# Mutating a minibinder against a Paenibacillus carboxymuconolactone decarboxylase family protein

A tyrosine on one of the target's helices marks this site, meeting a glutamate, a phenylalanine and a tyrosine of the starting binder at once. The target is a carboxymuconolactone decarboxylase family protein from an unclassified Paenibacillus, and the binder is a helical miniprotein of 80 residues. All structures and binding outcomes here are computed, not measured.

Target sequence: METRFIMGKVFPKGYAAVGNLYKVATESSIEMTLQELMYIRASQINKCAFCIDGHTKKARAYGETEQRIYALSAWEDSNLFTEKEKAALALTESITLINKEQLPDSVYREVEKHFSQEEIAELIMAAIMINTFNRVAIATRLIP

Starting binder sequence: QFETKEELKEYIYERLEEIEEEIEEIKEEAKENGESKNFYYQEIEEQMFDVLDLWFEVDDDVIEEYIKSLYDILYEVKKQ

Predicted starting complex, target first:
């Protein structure tokens, strides 16, 4: 499988906008370990191998364990993640699979137990950001 | 912040030159160590995002061609 084209070369202005979203989302108040869990999970759901490879390596660099990464696709049925992490992961899944149930009130209320409104805005934008990158990589066939 | 567009352009050129040097270093390290080039591609992309953000302010064609050339070089390194 070959890459179709490189977005930064063909449409640098569009890619610049995506890059700015990346910077703003990652420089938020949300812990990098939690951000990387969200990025891996969204990338698994979207089946983006390029983003899974990059973000699992980044998560490990921030101190994430292999066991938590292996269990991430089944995070609900595990004591390896805190309730705060599970709330963020549920939000990430809802935003990634937006056409299934949108963002249910039950998911949103669980997030409110652990995060301020500003932090929730940051979580939402981080989830949107990773989905944006997944889509660029998949559409252009950028692979590991 | 920069006082003139020319100062901003000069900074962007310096950053692009630094990125180009890093791509060359990664190319040599990848040959020696057999490390995944995909991870290095993503690290360089993060640096390119900083430059793209600044370039958006100046919208200079010569800088744009340099950016495009770096994406070509980076992708060729990744393919190896």
């Amino acid at each position: 499988m070959e890459t179709r084209f490189i977005m930064g070369k063909v449409f640098p202005k569009g890619y610049a906008a995506v890059g700015n979203l990346y910077k703003v989302a990652t420089e938020s108040s949300i812990e990098m370990t939690l951000q990387e869990l969200m990025y891996i999970r969204a990338s698994q759901i979207n089946k983006c191998a390029f983003c899974i490879d990059g973000h699992t390596k980044k998560a490990r660099a921030y101190g994430e364990t292999e066991q938590r990464i292996y269990a991430l696709s089944a995070w609900e049925d595990s004591n390896l993640f805190t309730e705060k992490e599970k709330a963020a992961l549920a939000l990430t899944e809802s935003i990634t699979l937006i056409n299934k149930e949108q963002l249910p009130d039950s998911v949103y209320r669980e997030v409110e137990k652990h995060f301020s409104q500003e932090e929730i805005a940051e979580l939402i934008m981080a989830a949107i950001m990773i989905n944006t990158f997944n889509r660029v990589a998949i559409a252009t066939r950028l692979i590991p | 912040q920069f006082e003139t567009k020319e100062e901003l352009k000069e900074y962007i050129y310096e950053r692009l030159e630094e990125i180009e040097e890093e791509i060359e270093e990664i190319k040599e390290e990848a040959k020696e160590n057999g490390e995944s080039k995909n991870f290095y591609y993503q690290e360089i992309e993060e640096q390119m995002f900083d430059v793209l953000d600044l370039w958006f302010e100046v919208d200079d064609d010569v800088i744009e061609e340099y950016i495009k050339s770096l994406y070509d070089i980076l992708y060729e390194v990744k393919k190896q």

That central tyrosine is target Y15, and the binder faces it with helices 2 and 3. Every mutation is in the binder, and each design is built on and compared with the running best.

## 1. L52M

Binder L52, in helix 2, rests against target A16. As a result of L52M, predicted affinity is gained, and this design becomes the running best. Methionine keeps A16 and reaches target P12, while binder F56 also settles against A16. The longer, flexible side chain probably covers this small nonpolar patch more fully.

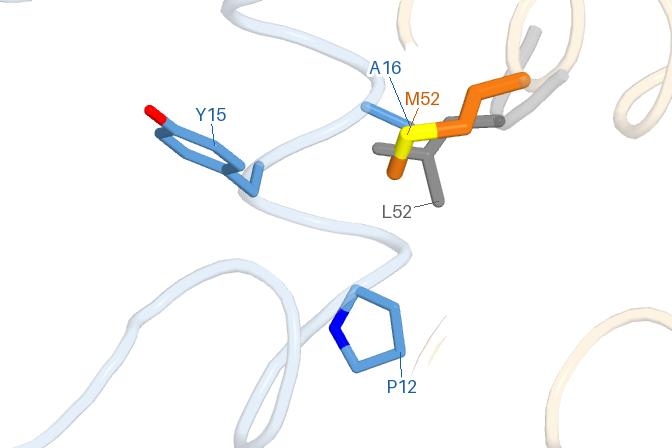
L52M near target P12, Y15 and A16, with the old side chain gray, the new one orange and target residues blue. These views use one predicted model apiece and draw its polar contacts as dashes; only those that persist from model to model count as bonds in the text.

## 2. S36E/F39Y/E64M

Loop residue S36 hydrogen-bonds to target K57, F39 in helix 2 leans on the same lysine, and E64 in helix 3 touches target P12. With these mutations present, the modelled hold on the target loosens, so they are dropped. E36 forms a salt bridge with K57, and Y39 and M64 keep their partners, but binder F56 leaves A16. The new charge pair evidently does not guarantee a gain.

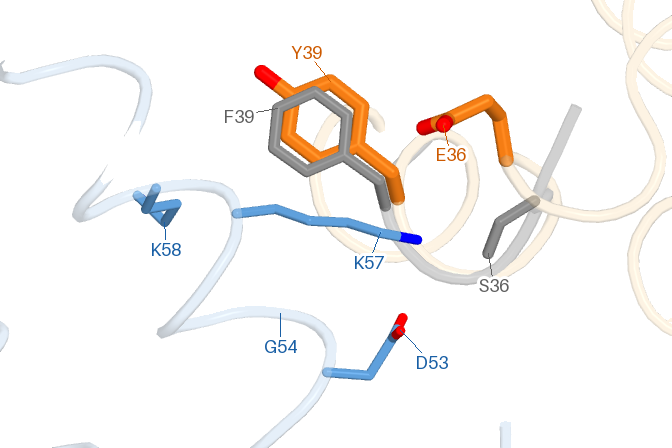
F39Y and S36E near target D53, G54, K57 and K58.

## 3. K37R/N38V/K78L

Binder K37 has no stable partner. N38 touches target F50 and P144 and hydrogen-bonds to target D53; K78, in helix 3, touches target F50 and L142 and bonds to the I143 backbone. Predicted affinity turns out higher, and all three mutations are carried forward. R37 remains unengaged, while V38 and L78 give up the hydrogen bonds but keep the packing. Nonpolar side chains plausibly suit this hydrophobic corner, although no single mutation can be credited.

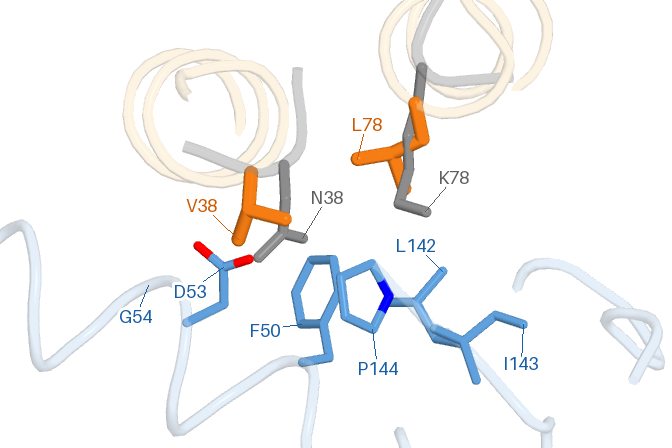
N38V and K78L near target F50, D53, L142, I143 and P144.

## 4. F49L/D53I/K68G

In helix 2, F49 lies among target Y15, G19, Y22 and F133, and binder D53 forms a salt bridge with target K23. In helix 3, K68 lies against target K9 and P12. Incorporating these mutations is predicted to reduce affinity, and they are discarded. I53 packs against G19, N20 and K23, but L49 loses Y22, G68 only grazes K9, and binder D50 loses its own bridge to K23. Those losses may outweigh the added packing.

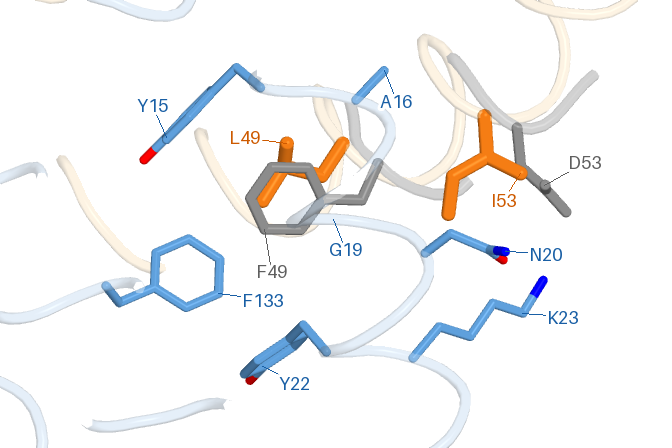
F49L and D53I near target Y15, G19, N20, Y22, K23 and F133.

## 5. E22M/F49L/Y71W

Binder E22, in helix 1, makes no lasting contact, F49 occupies its aromatic cluster, and Y71 in helix 3 covers target I6, G8, K9 and Y15. Binding is tentatively reduced in the prediction, so the running best stands. M22 stays unengaged, and W71 keeps its partners while adding a hydrogen bond to the G8 backbone. L49 again misses Y22 and the D50–K23 bridge again disappears, which may account for the decline.

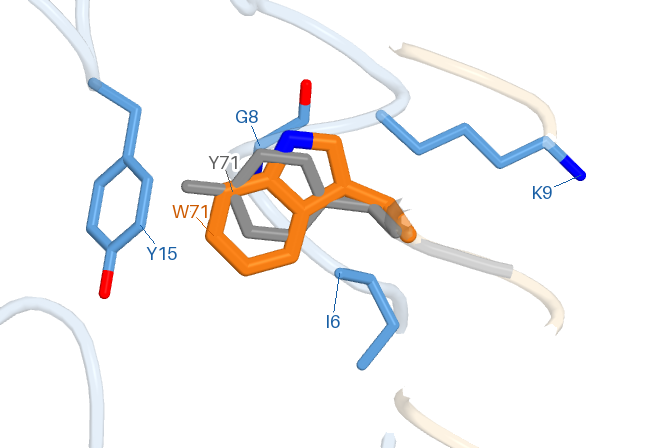
Y71W near target I6, G8, K9 and Y15.

## 6. Q42M/D53I/Y71W

Binder Q42, in helix 2, touches target G54, D53 pairs with target K23, and Y71 covers the patch around target G8. The modelled combination appears to enhance binding and becomes the running best. M42 extends from G54 to H55 and K58, I53 packs against N20 and K23, and W71 retains G8, K9 and Y15. Broader nonpolar coverage is a likely reason. D53I and Y71W both appeared in weaker designs, so a combination's result is no verdict on each member.

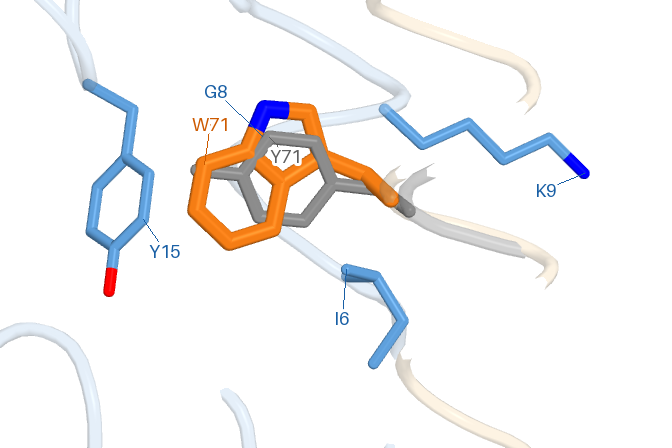
Y71W beside target I6, G8, K9 and Y15.

## 7. F56M/K68Y/Y75N

Binder F56 contacts target K13, A16 and A17, and K68 contacts K9 and P12. Y75, in helix 3, hydrogen-bonds to target T3 and packs against T3, I6 and L142. Predicted affinity is lost as a result of these mutations, and none is kept. M56 loses A17, Y68 loses P12, and N75 retains only I6, probably being too short to span the target's loops.

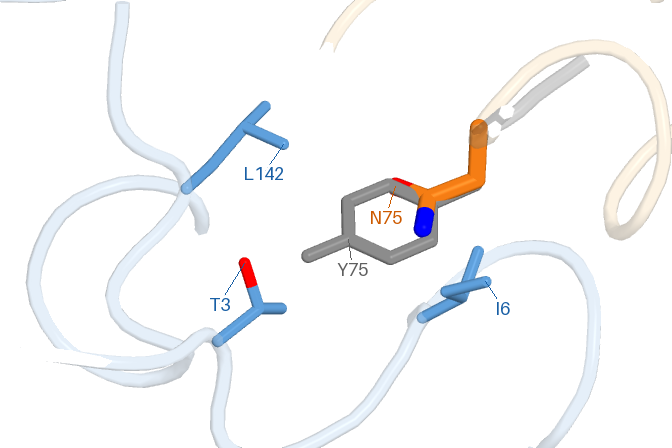
Y75N near target T3, I6 and L142.

## 8. S36M/F49L/S69D

Binder S36 now only brushes target K57, F49 sits in the aromatic cluster, and S69 has no steady partner. With these mutations, the predicted grip stays about the same, and the running best is retained. M36 packs against K57, D69 is unengaged, and W71 bonds to the G8 backbone. L49 loses Y22, a loss that is either small here or offset by the gains.

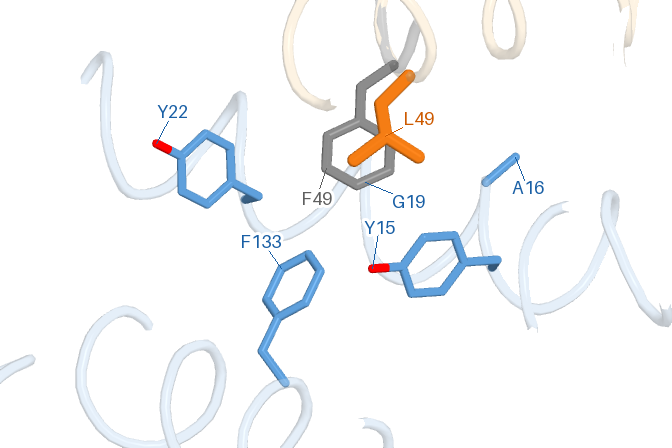
F49L near target Y15, A16, G19, Y22 and F133.

## 9. F39Y

Binder F39 lies against target K57 and K58. Computed affinity following F39Y turns out essentially unchanged, and phenylalanine stays. Tyrosine contacts the same lysines, suggesting that the ring does the packing and the hydroxyl adds little.

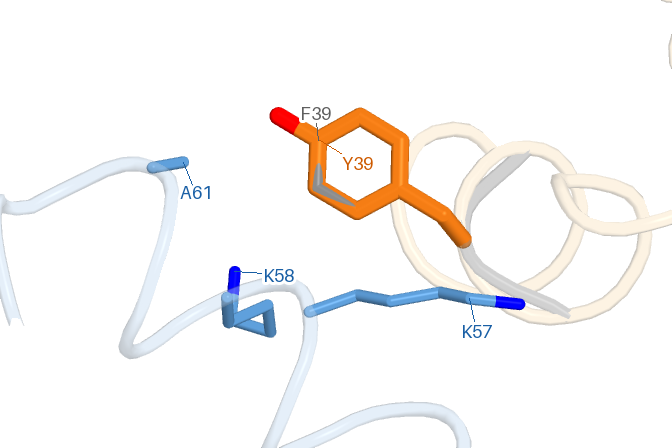
F39Y near target K57, K58 and A61.

## 10. F39W/M42L/E45L

Along helix 2, F39 touches target K57 and K58, M42 touches G54, H55 and K58, and E45 packs against and hydrogen-bonds to Y15. Incorporating these mutations is predicted to reduce affinity sharply, and they are rejected. The binder can no longer be placed reliably, so its contacts are unknown. A bulkier ring, a branched replacement for methionine and the removal of Y15's hydrogen-bond partner are all possible causes.

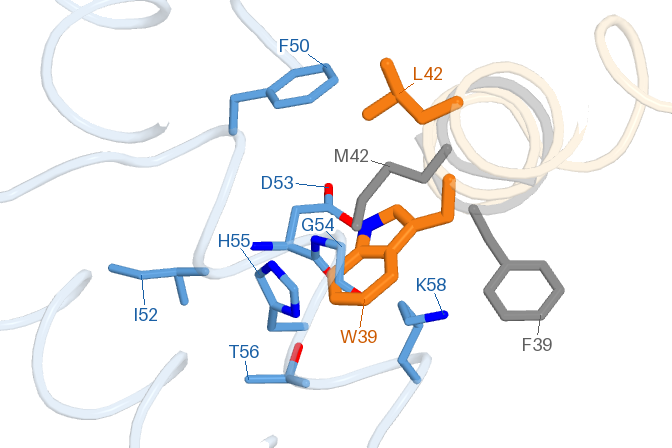
M42L and F39W, laid onto the earlier design's pose, near target F50, G54, H55 and K58.

## 11. E35Y/F49M/D50N

The backbone of loop residue E35 hydrogen-bonds to target K57, F49 sits among the target's aromatics, and D50 pairs with target K23. Predicted binding is tentatively reduced, leaving the running best in place. Y35 keeps the backbone bond and adds packing on K57. However, M49 misses Y22, binder E46 loses its hydrogen bond to Y22, and neutral N50 scarcely reaches K23. A weaker hold on Y22 and K23 may explain the result.

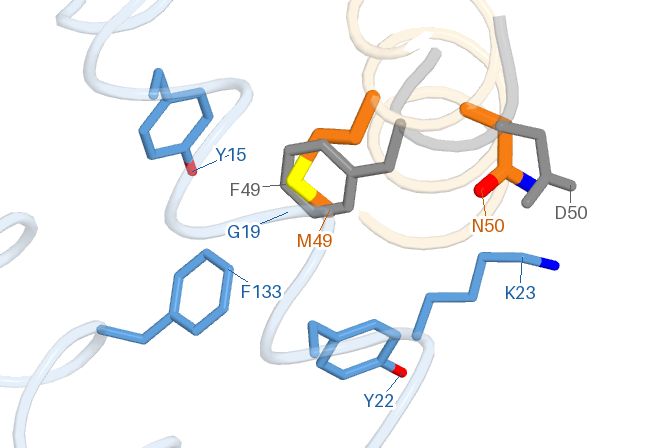
F49M and D50N near target Y15, G19, Y22, K23 and F133.

## 12. E10A/F56V/D59E

Binder E10, in helix 1, has no stable target contact. F56 covers target K13, A16 and A17, and loop residue D59 forms a salt bridge with K13. This modelled combination appears to enhance binding and becomes the running best. Yet V56 only grazes A16, and neither A10 nor E59 has a steady partner. The contacts do not explain the gain.

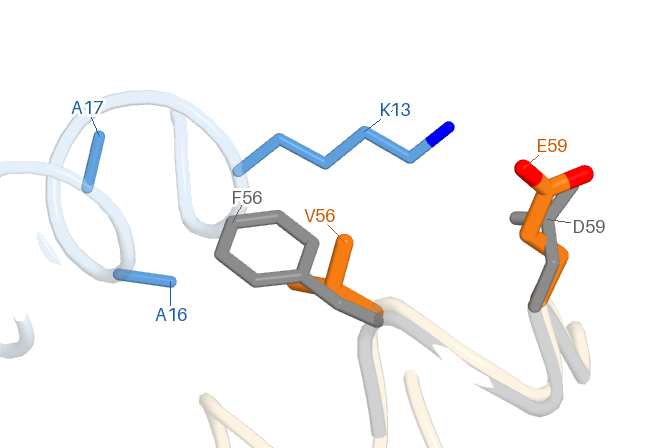
F56V and D59E near target K13, A16 and A17.

## 13. F39Y/Q47H/F49L

Binder F39 rests on target K57 and K58, Q47 makes no regular contact, and F49 fills the aromatic cluster. Predicted affinity is neither clearly gained nor lost, so the mutations are not adopted. Y39 keeps both lysines, H47 is unengaged, and L49 once more lacks Y22. Elsewhere, an E59–K13 salt bridge and the W71 bond to G8 appear, perhaps balancing lost packing at target K23 and P12.

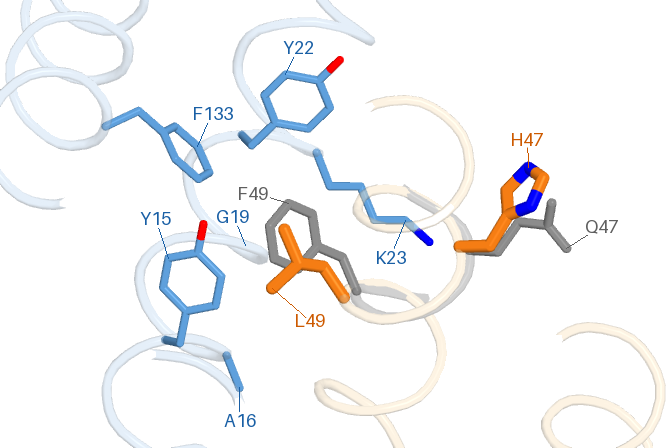
F49L and Q47H near target Y15, G19, Y22, K23 and F133.

## 14. K68G

Binder K68 lies against target K9 and P12. With K68G alone, the predicted hold loosens greatly, and lysine is retained. No dependable binding pose emerges. Glycine removes the side chain that packs here and may also destabilize helix 3. Design 4 kept a pose with this mutation, so its severity seems to depend on the surrounding sequence.

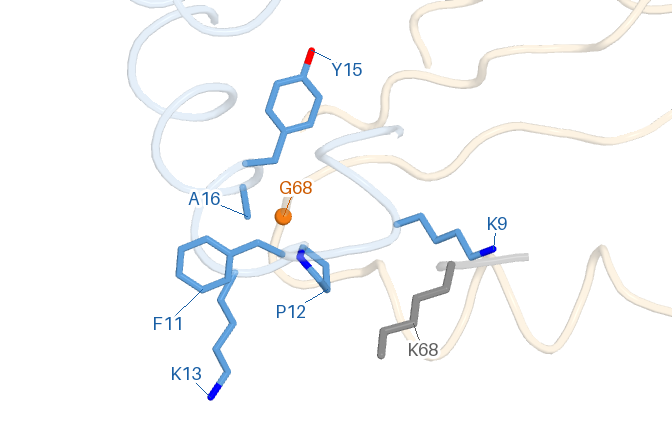
K68G, laid onto the earlier design's pose, near target K9, F11, P12 and K13.

## 15. L8I/F39Y/K68G

Binder L8, in helix 1, has no steady target partner, F39 touches target K57 and K58, and K68 touches K9 and P12. Predicted affinity turns out much lower, and the design is set aside. Its placement on the target is uncertain. K68G is the probable cause, since it has this effect alone, whereas F39Y alone is about neutral.

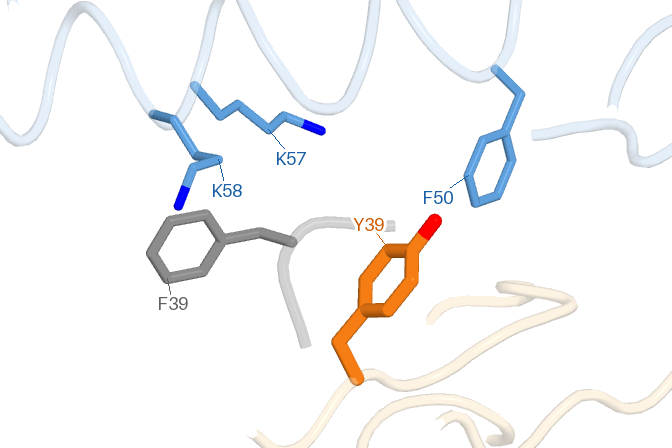
F39Y, laid onto the earlier design's pose, near target F50, K57 and K58.

## 16. K68G/S69D/K79Q

Of these helix 3 residues, only K68 steadily touches the target, at K9 and P12. Incorporating the mutations is expected to reduce affinity greatly, and the running best stands. Again there is no trustworthy pose, suggesting that S69D and K79Q cannot compensate for the glycine.

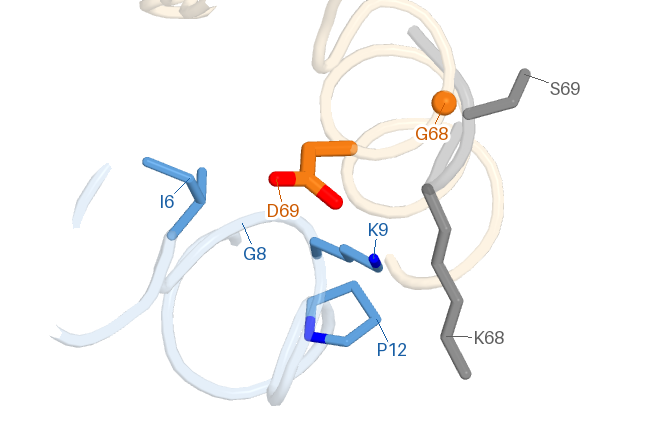
K68G and S69D, laid onto the earlier design's pose, near target I6, G8, K9 and P12.

## What the predictions favor

The overall best is design 12, which carries E10A/K37R/N38V/Q42M/L52M/D53I/F56V/D59E/Y71W/K78L. Its interface is confidently modelled, and its predicted binding is far better than that of the starting binder.

Final binder sequence: QFETKEELKAYIYERLEEIEEEIEEIKEEAKENGESRVFYYMEIEEQMFDVMILWVEVEDDVIEEYIKSLWDILYEVLKQ

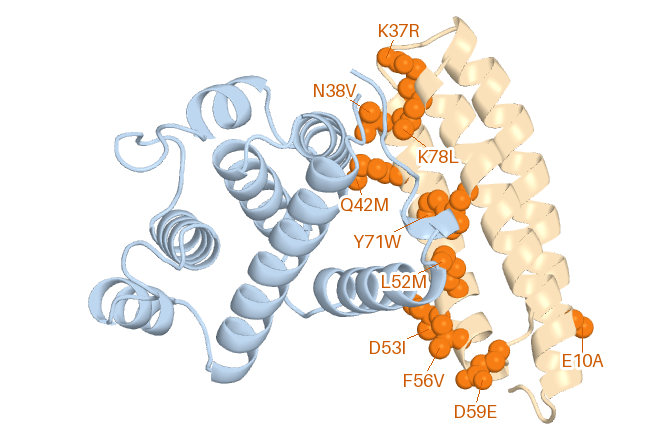
The final complex, with the target pale blue, the binder pale orange and side chains that differ from the start as orange spheres.

The predictions favor broad nonpolar packing from helices 2 and 3. Methionine at binder position 52, covering target P12 and A16, is the only gain shown in isolation. Supported as groups are V38 and L78 around target F50, and M42, I53 and W71 against target G54, N20 and G8 respectively. Position 39 accepts phenylalanine or tyrosine. Phenylalanine at 49 reaches target Y22, which leucine and methionine miss; no design replacing it improves, although some with leucine hold level.

The best model also keeps polar anchors: binder E45 to target Y15, E46 to Y22 and K58, D50 to K23, D72 to K9, and Y75 to T3. The predictions argue most strongly against glycine at 68, where lysine packs against target K9 and P12, and against the combination F39W/M42L/E45L. More tentatively, they discourage shortening Y75 or neutralizing D50.